Mutating a nanobody against a bacterial rhodanese domain

The target was a rhodanese domain-containing protein from Imtechella halotolerans: MKLRVLNFFSMKNNEWLLVIFLLITGVLYSQSNVKTISITEYKMSKGRKYPLIDLRTAQEYEEGHLKRSNNIDFTYSGFALMFVDFKKTTPMYLYCRTGNKSAKAAAILDSLGFKKIINLDGGVERWKEAGLPLVRD

The starting nanobody, numbered sequentially along its chain: QVQLVESGGGLVQPGGSLRLSCAASGSISSFKVIGWYRQAPGEQRESVASMDSEDITEYADSVKGRFTISRDNAKNTVALQMNSLKPEDTAVYYCHAVRRIRGRFYNYWGQGTQVTVSS

Folding the sequences together gives this model.
Amino acid sequence: MKLRVLNFFSMKNNEWLLVIFLLITGVLYSQSNVKTISITEYKMSKGRKYPLIDLRTAQEYEEGHLKRSNNIDFTYSGFALMFVDFKKTTPMYLYCRTGNKSAKAAAILDSLGFKKIINLDGGVERWKEAGLPLVRD
Amino acid sequence: QVQLVESGGGLVQPGGSLRLSCAASGSISSFKVIGWYRQAPGEQRESVASMDSEDITEYADSVKGRFTISRDNAKNTVALQMNSLKPEDTAVYYCHAVRRIRGRFYNYWGQGTQVTVSS
Repeated sequence: MKLRVLNFFSMKNNEWLLVIFLLITGVLYSQSNVKTISITEYKMSKGRKYPLIDLRTAQEYEEGHLKRSNNIDFTYSGFALMFVDFKKTTPMYLYCRTGNKSAKAAAILDSLGFKKIINLDGGVERWKEAGLPLVRD
Repeated sequence: QVQLVESGGGLVQPGGSLRLSCAASGSISSFKVIGWYRQAPGEQRESVASMDSEDITEYADSVKGRFTISRDNAKNTVALQMNSLKPEDTAVYYCHAVRRIRGRFYNYWGQGTQVTVSS
């Protein structure tokens, strides 16, 4: 496909402007602020510095959760309202039962302008399978 | 210690209306969010409507246009106006609030009020 469609000034400059525009839009369009790692790679010491969000129901959270996590039910109608006070440049860690809801939540937070979102794949189920500790605080 | 007490539930015919009220023991303006959940028999508890301290509201798709959440800071109450009620709205309705203290979220629940929509 030719990028050469108009002749109103240097066609070479116009062609590069179109290419640059397409490259810029392609980079911006494909950019994602979501990183996915296994939940077993999560170091609990990070909870002292960065928010850790448990996206499960309140009942599931009360039965056992990762230390220092905050419960924000992904299905809550006010889900987005819960995040208005968080700094969007601070890393945020998300988990759920298995990783499916947390991947969807990560995409929503990305669209809301959060710049560093870490999805903890495998969720509480993988954490438990690895023998890692839960609390009921 | 926060206490939430619901009132206004009852039996109503399809197409009818009910107004639920939730009285809070503390200042309602101190909650990050406040709202309503419901639970039908044999189902999981689901969020219905919510409101933050800036009066921004959110609704479940199943109730948009029929239900309206509002609050009265002077009376320390939040209300759910439910119009055009359907049999599928039959559930126990729970008042719910969230407070954020030192970066941590605390959930508070009422005891629930039954709403039955039946002809």

All structures and changes in binding described here are computational predictions, not experimental observations.

The first trial made S50E, F105P and N107R in the starting nanobody. S50, in CDR2, had packed against target Y76 and hydrogen-bonded to S77 and the G78 backbone. In CDR3, F105 had made a backbone hydrogen bond to target N70 and rested on N70, I72, M82 and F86, while N107 only grazed N71. The variant ranked far worse, and its position on the target could not be modelled reliably. Glutamate may have been too long for the serine's site, and proline lacks a backbone NH for hydrogen bonding, but neither effect was isolated.

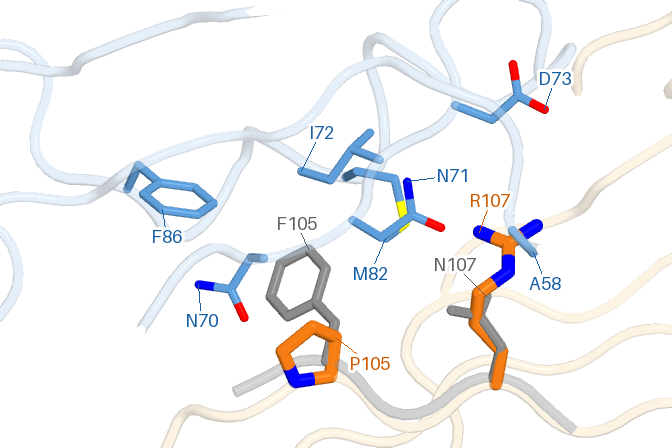
F105P and N107R laid onto the earlier design's pose near target N70, N71, I72, M82 and F86, with old side chains gray, new ones orange and target residues blue. Each close-up shows one of several predicted models, with close polar atoms joined by dashes; the description keeps to bonds found in a majority of the models.

The second trial tried V33I, S50T and F105V on the same template, meaning the best design so far. V33, in CDR1, had touched target Y76, L81 and M82, with S50 and F105 placed as before. This variant was predicted to bind worse. It too lacked a dependable pose, so any reason is tentative: even conservative changes may add up when they all border one hydrophobic patch.

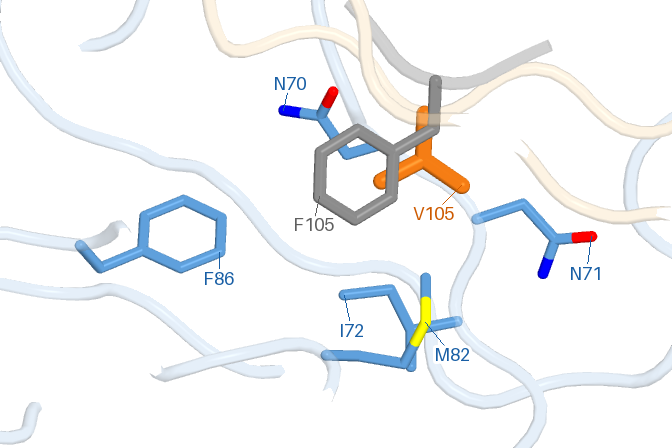
F105V with target N70, N71, I72, M82 and F86.

The third trial combined V33F, E58N and H96W. Besides the hydrophobic contacts of V33, the template had E58 lying against target S77, G78 and L81, and H96 against Y76. The variant ranked about the same and was not kept. W96 stayed on target Y76, but F33 lost Y76 and N58 lost L81. Binder S50 traded its hydrogen bond to target S77 for one to Y76, K32 stopped packing on M82, and R100 reached D85. Gains and losses may have roughly cancelled.

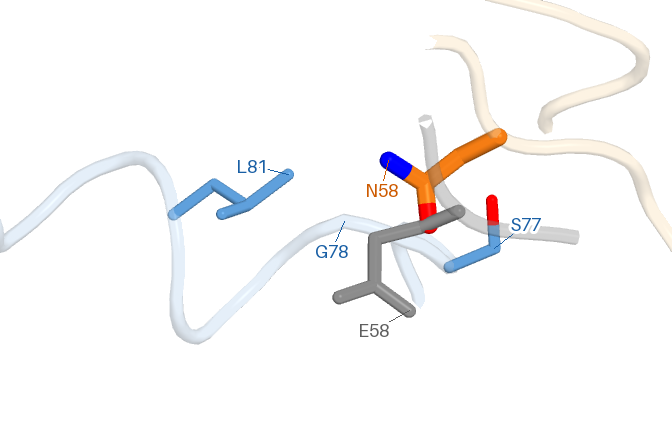
E58N with target S77, G78 and L81.

The fourth trial made one mutation, R100A, at a CDR3 residue that had packed against target F86. It was predicted to boost binding greatly, and the variant became the template. A100 had no lasting contact with the target, so the contacts do not explain the gain. Perhaps the long, charged arginine was costly to hold against an aromatic ring, or alanine suited the loop's conformation better.

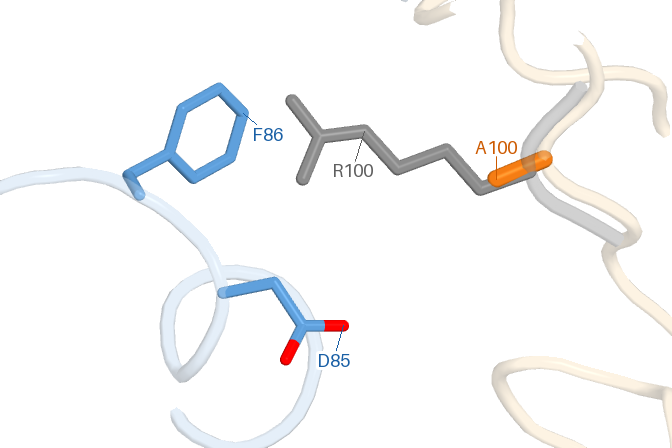
R100A with target D85 and F86.

The fifth trial introduced K32Y, D52L and N107S. In the new template, K32 formed a salt bridge with target D85, packed on M82 and hydrogen-bonded to the M82 backbone. D52 leaned on target L81, and N107 hydrogen-bonded to N71. The result was predicted to bind far more weakly. Y32 packed on target M82 and D85 and bonded to the backbone of L81 and M82, but being neutral it could not form the salt bridge. L52 kept L81, while S107 lost touch with the target. The missing charge pair and the missing bond to N71 are both plausible causes.

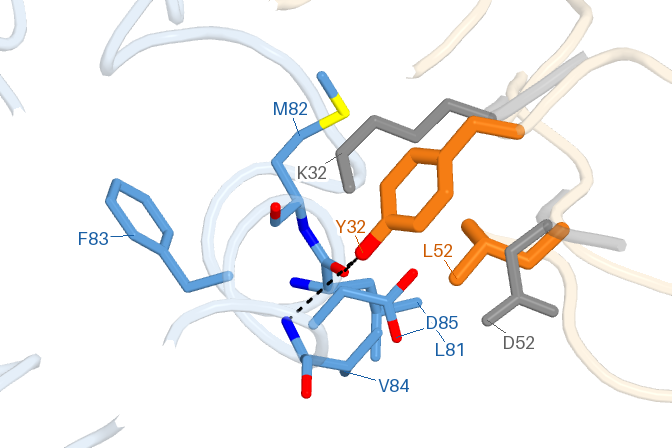
K32Y and D52L with target L81, M82, V84 and D85.

The sixth trial brought E54R, Y59T and N107H. E54 had made no steady contact, Y59 had only brushed target S77, and N107 had bonded to N71. This variant ranked better, and all three mutations were carried forward. R54 now packed on target V84, H107 hydrogen-bonded to the N71 backbone, and T59 remained peripheral. Replacing a negative charge with a positive one in the vicinity of target D85 may also have helped, although the credit cannot be divided among the mutations.

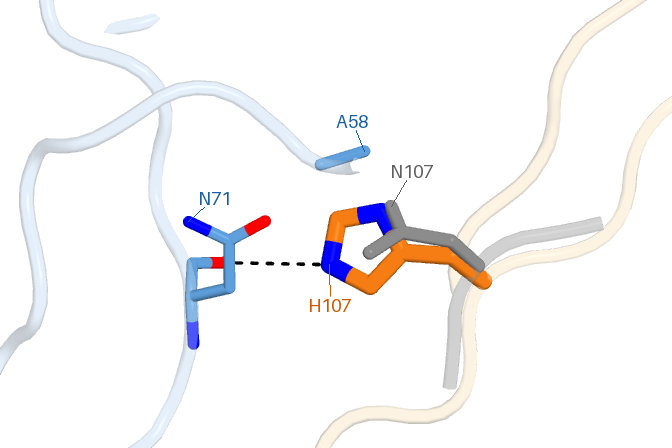
N107H with target A58 and N71.

The seventh trial tested M51Y, R54Y and F105L. M51 had barely reached target L81, R54 had packed on V84, and F105 had covered N70, I72, M82 and F86. Together these mutations were predicted to diminish binding greatly. Y51 made no steady contact, and Y54 kept target V84 while adding a hydrogen bond to D85. L105 retained its backbone bond and its packing on N70 and I72, but not M82 or F86. Elsewhere, binder S50 exchanged its bonds to target S77 and G78 for one to Y76, and H96 came off Y76. The bulky tyrosine at 51 may have displaced the neighboring S50.

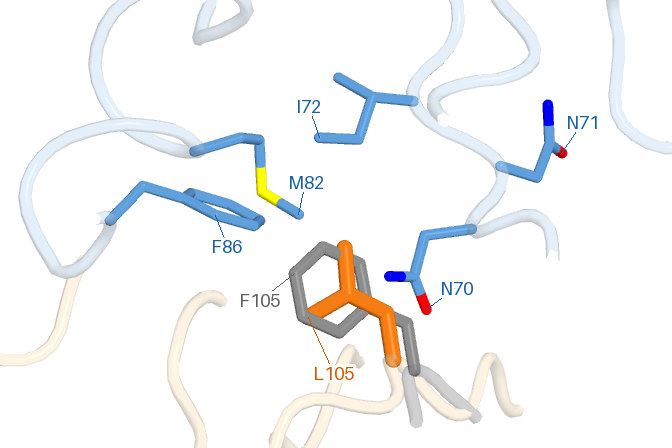
F105L with target N70, N71, I72, M82 and F86.

The eighth trial made F31L alone, at a CDR1 position with no steady target contact. Predicted binding was essentially unchanged, and the template stayed as it was. L31 did not engage the target either, so this was probably a tolerated hydrophobic exchange outside the interface.

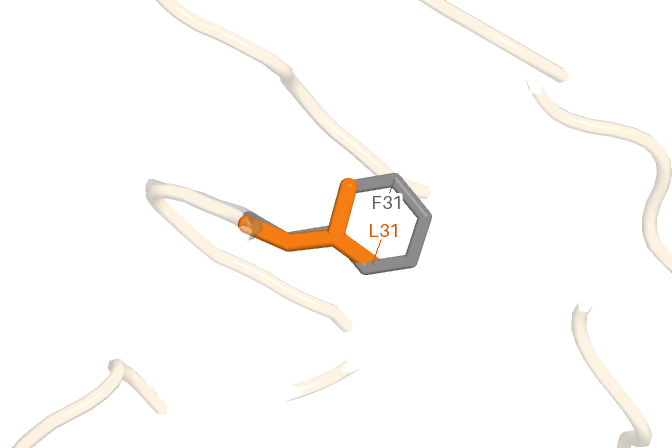
F31L, with no target residue close enough to be drawn.

The ninth trial combined V33M, T59Y and F105L. In the template, V33 touched target Y76 and M82, T59 brushed S77, and F105 lay across N70, I72, M82 and F86. The variant was predicted to bind more tightly and became the template. M33 reached target L81 as well as Y76 and M82, suggesting that a flexible hydrophobic chain fitted this patch well. The restored Y59 hardly touched the target. L105 again kept N70 and I72 and gave up M82 and F86. No single mutation can be credited, but leucine at 105 was evidently acceptable here, which points toward the tyrosines as the trouble in the seventh trial.

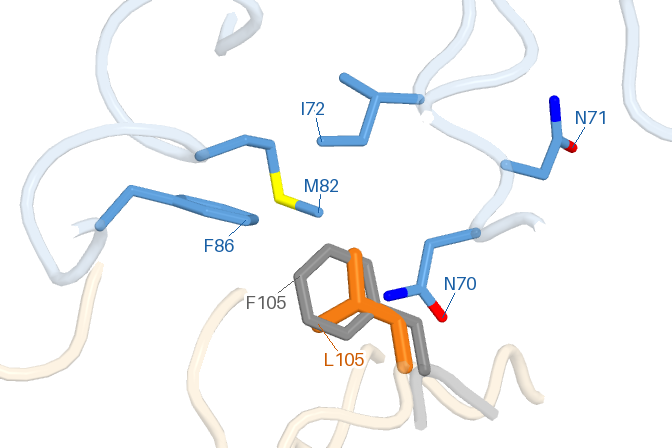
F105L with target N70, N71, I72, M82 and F86.

The tenth trial made Y59F, removing the hydroxyl from a residue that only skimmed target S77. The variant ranked about level with the template and was not adopted. F59 was just as marginal, so the hydroxyl probably contributed little.

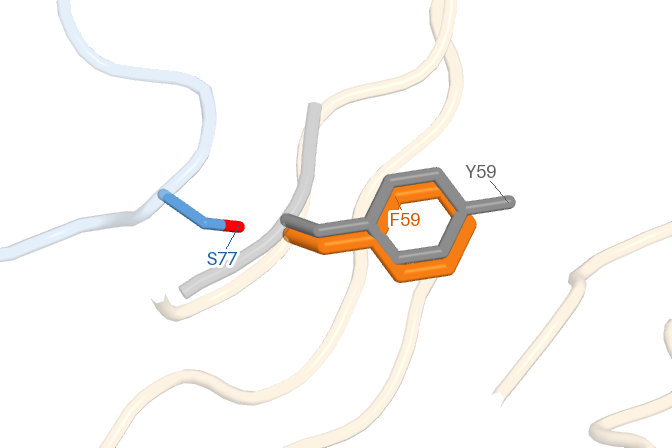
Y59F with target S77.

The eleventh trial introduced S50Q, V98L and R104G. S50 had sat against target Y76 with its bonds to S77 and G78, V98 had packed on M82, and R104 had hydrogen-bonded to the S69 backbone. This set was predicted to bind far worse, and no trustworthy pose emerged. Glutamine and leucine may have crowded sites suited to smaller residues, and a second glycine next to binder G103 may have loosened CDR3.

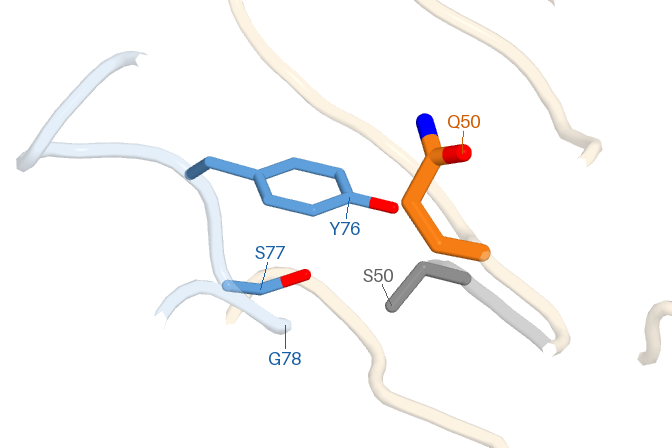
S50Q with target Y76, S77 and G78.

The twelfth trial tried S50D, R54E and G103W. S50 had engaged the target loop from Y76 to G78, R54 had packed on V84, and G103 had made a backbone hydrogen bond to N70. The variant ranked far worse. D50 packed on and bonded to target Y76 but lost S77 and G78, and E54 made no steady contact. W103 gave up the N70 bond and spread over target G47, K49, Y50, P51 and F86, although binder R104 picked up a bond to N70. Binder M33, S47 and D52 lost their packing on target Y76, S77 and L81, respectively. The tryptophan's new surface apparently could not make up for a disturbed center.

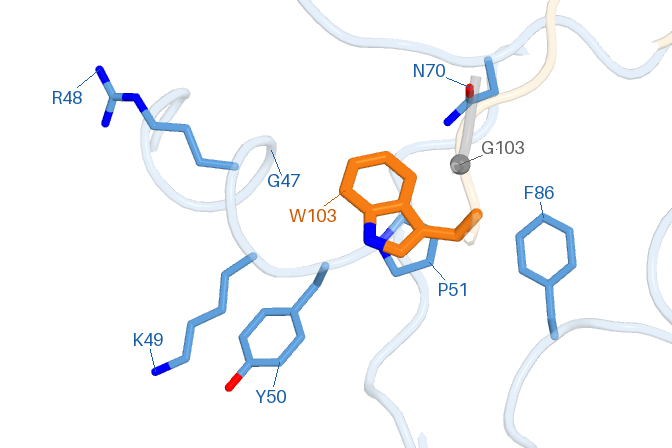
G103W with target G47, K49, Y50, P51, N70 and F86.

The thirteenth trial made K32N, M33L and D52Y. K32 had held target D85 and M82, M33 had spanned Y76, L81 and M82, and D52 had touched L81. A large drop in binding was predicted, and the pose was too uncertain to read contacts from. Asparagine cannot form the lysine's salt bridge, and the other two mutations may have fitted poorly around target L81.

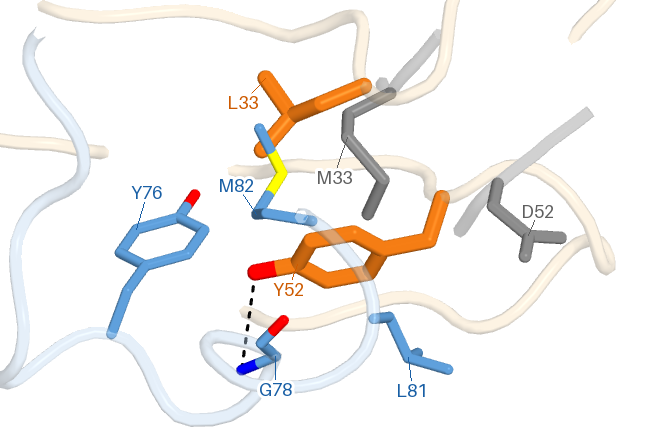
M33L and D52Y with target Y76, G78, L81 and M82.

The fourteenth trial changed adjacent CDR3 residues with G103T, R104A and L105Q. G103 and L105 had bonded through their backbones to target N70, L105 had also packed on N70 and I72, and R104 had bonded to the S69 backbone. The variant was predicted to bind much more weakly. T103 kept its backbone bond, but A104 lost target S69, and Q105 lost its bond and only grazed N70, I72, M82 and F86. A polar side chain on this largely hydrophobic surface may have let the loop lift away.

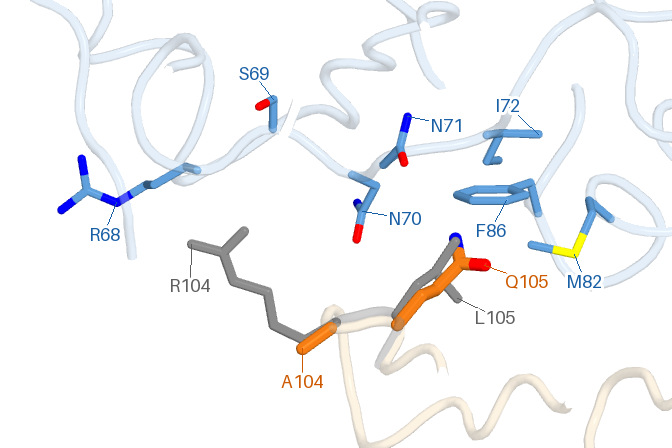
L105Q and R104A with target S69, N70, I72, M82 and F86.

The fifteenth trial combined I56L, V98D and L105M. I56 had packed on target L81, V98 on M82, and L105 on N70 and I72. These mutations ranked far worse than the template. L56 and D98 kept the same partners, while M105 kept N70 and traded I72 for M82. Binder S50 and E58 even gained backbone hydrogen bonds to target S77. The contacts alone hardly explain the loss, but burying a charged aspartate against target M82 is a likely cost.

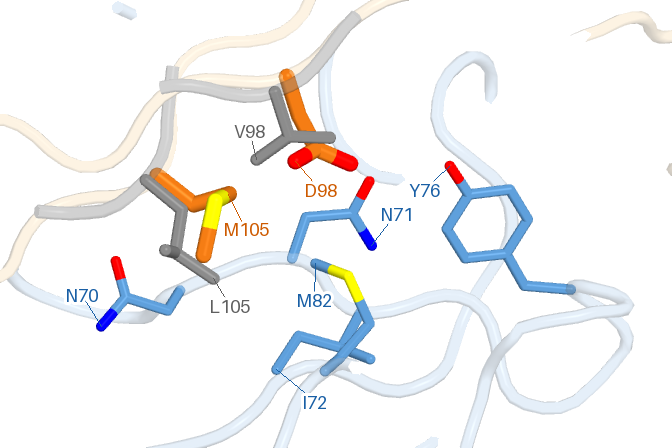
L105M and V98D with target N70, I72, Y76 and M82.

The sixteenth trial made K32N, A100R and L105F, the latter two returning to the starting residues. K32 had paired with target D85 and held M82, A100 had no steady contact, and L105 lay on N70 and I72. The combination was predicted to diminish binding. N32 barely reached target D85, whereas R100 regained F86 and F105 regained M82 and F86. The lost salt bridge probably hurt, and the fourth trial suggests that the returning arginine did too.

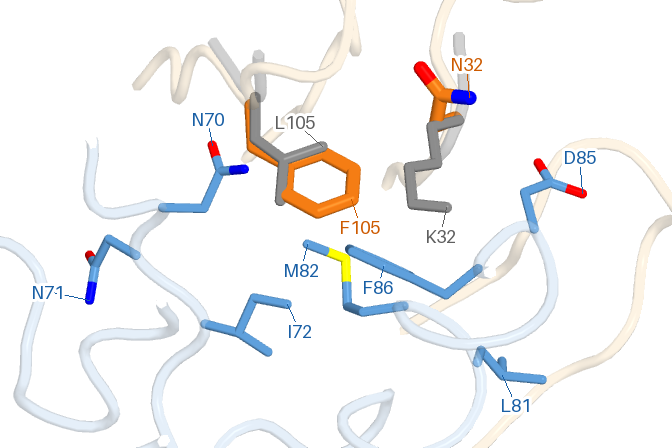
L105F and K32N with target N70, I72, M82, D85 and F86.

The seventeenth trial placed tyrosines with S50Y, R54Y and R104Y. S50 had bonded to target S77 and G78 beside Y76, R54 had packed on V84, and R104 had bonded to the S69 backbone. The variant was predicted to bind far worse and could not be placed with confidence. A ring at 50 may simply have had no room, though losing the two arginines could also have mattered.

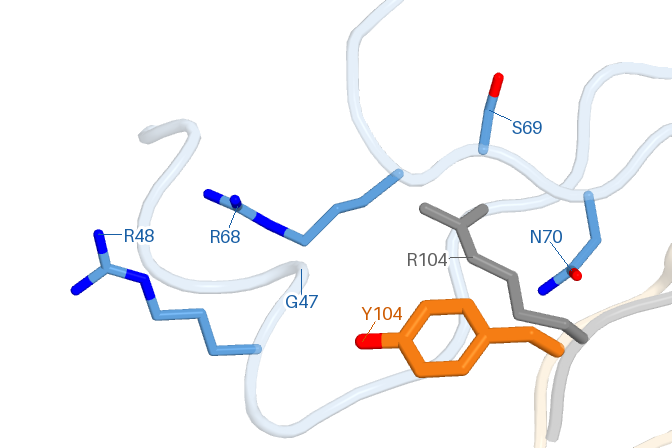
R104Y with target R68, S69 and N70.

The best design overall was the template from the ninth trial, carrying V33M, E54R, R100A, F105L and N107H. It ranked far better than the starting nanobody, and its interface was predicted with confidence.

Its sequence was: QVQLVESGGGLVQPGGSLRLSCAASGSISSFKMIGWYRQAPGEQRESVASMDSRDITEYADSVKGRFTISRDNAKNTVALQMNSLKPEDTAVYYCHAVRAIRGRLYHYWGQGTQVTVSS

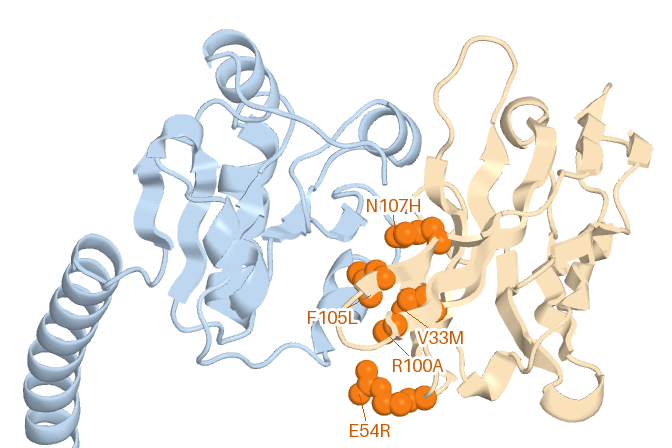
The final complex, with the target pale blue, the binder pale orange and side chains that differ from the start shown as orange spheres.

The predictions favored a binder that covered target Y76, L81 and M82 with hydrophobic side chains such as M33 and V98, supported by Y37, D52, I56, E58 and H96. Beside that patch, they favored small hydroxyl residues, binder S47 and S50, hydrogen-bonding to the target loop at S77 and G78. On the other flank, they favored lysine at 32 to pair with target D85, and arginine at 54 against V84. Along target S69 to I72, they favored a CDR3 held by backbone bonds from G103 and L105, with a hydrophobic side chain at 105 and further hydrogen bonds from R104 and H107.

The clearest thing to avoid was arginine at binder position 100, where alanine alone gave a large predicted gain. Every variant that replaced S50, K32 or R104 also ranked worse, as did those with aspartate at 98 or proline or glutamine at 105, though always in company with other mutations. Binder positions 31 and 59 tolerated conservative changes with no predicted benefit.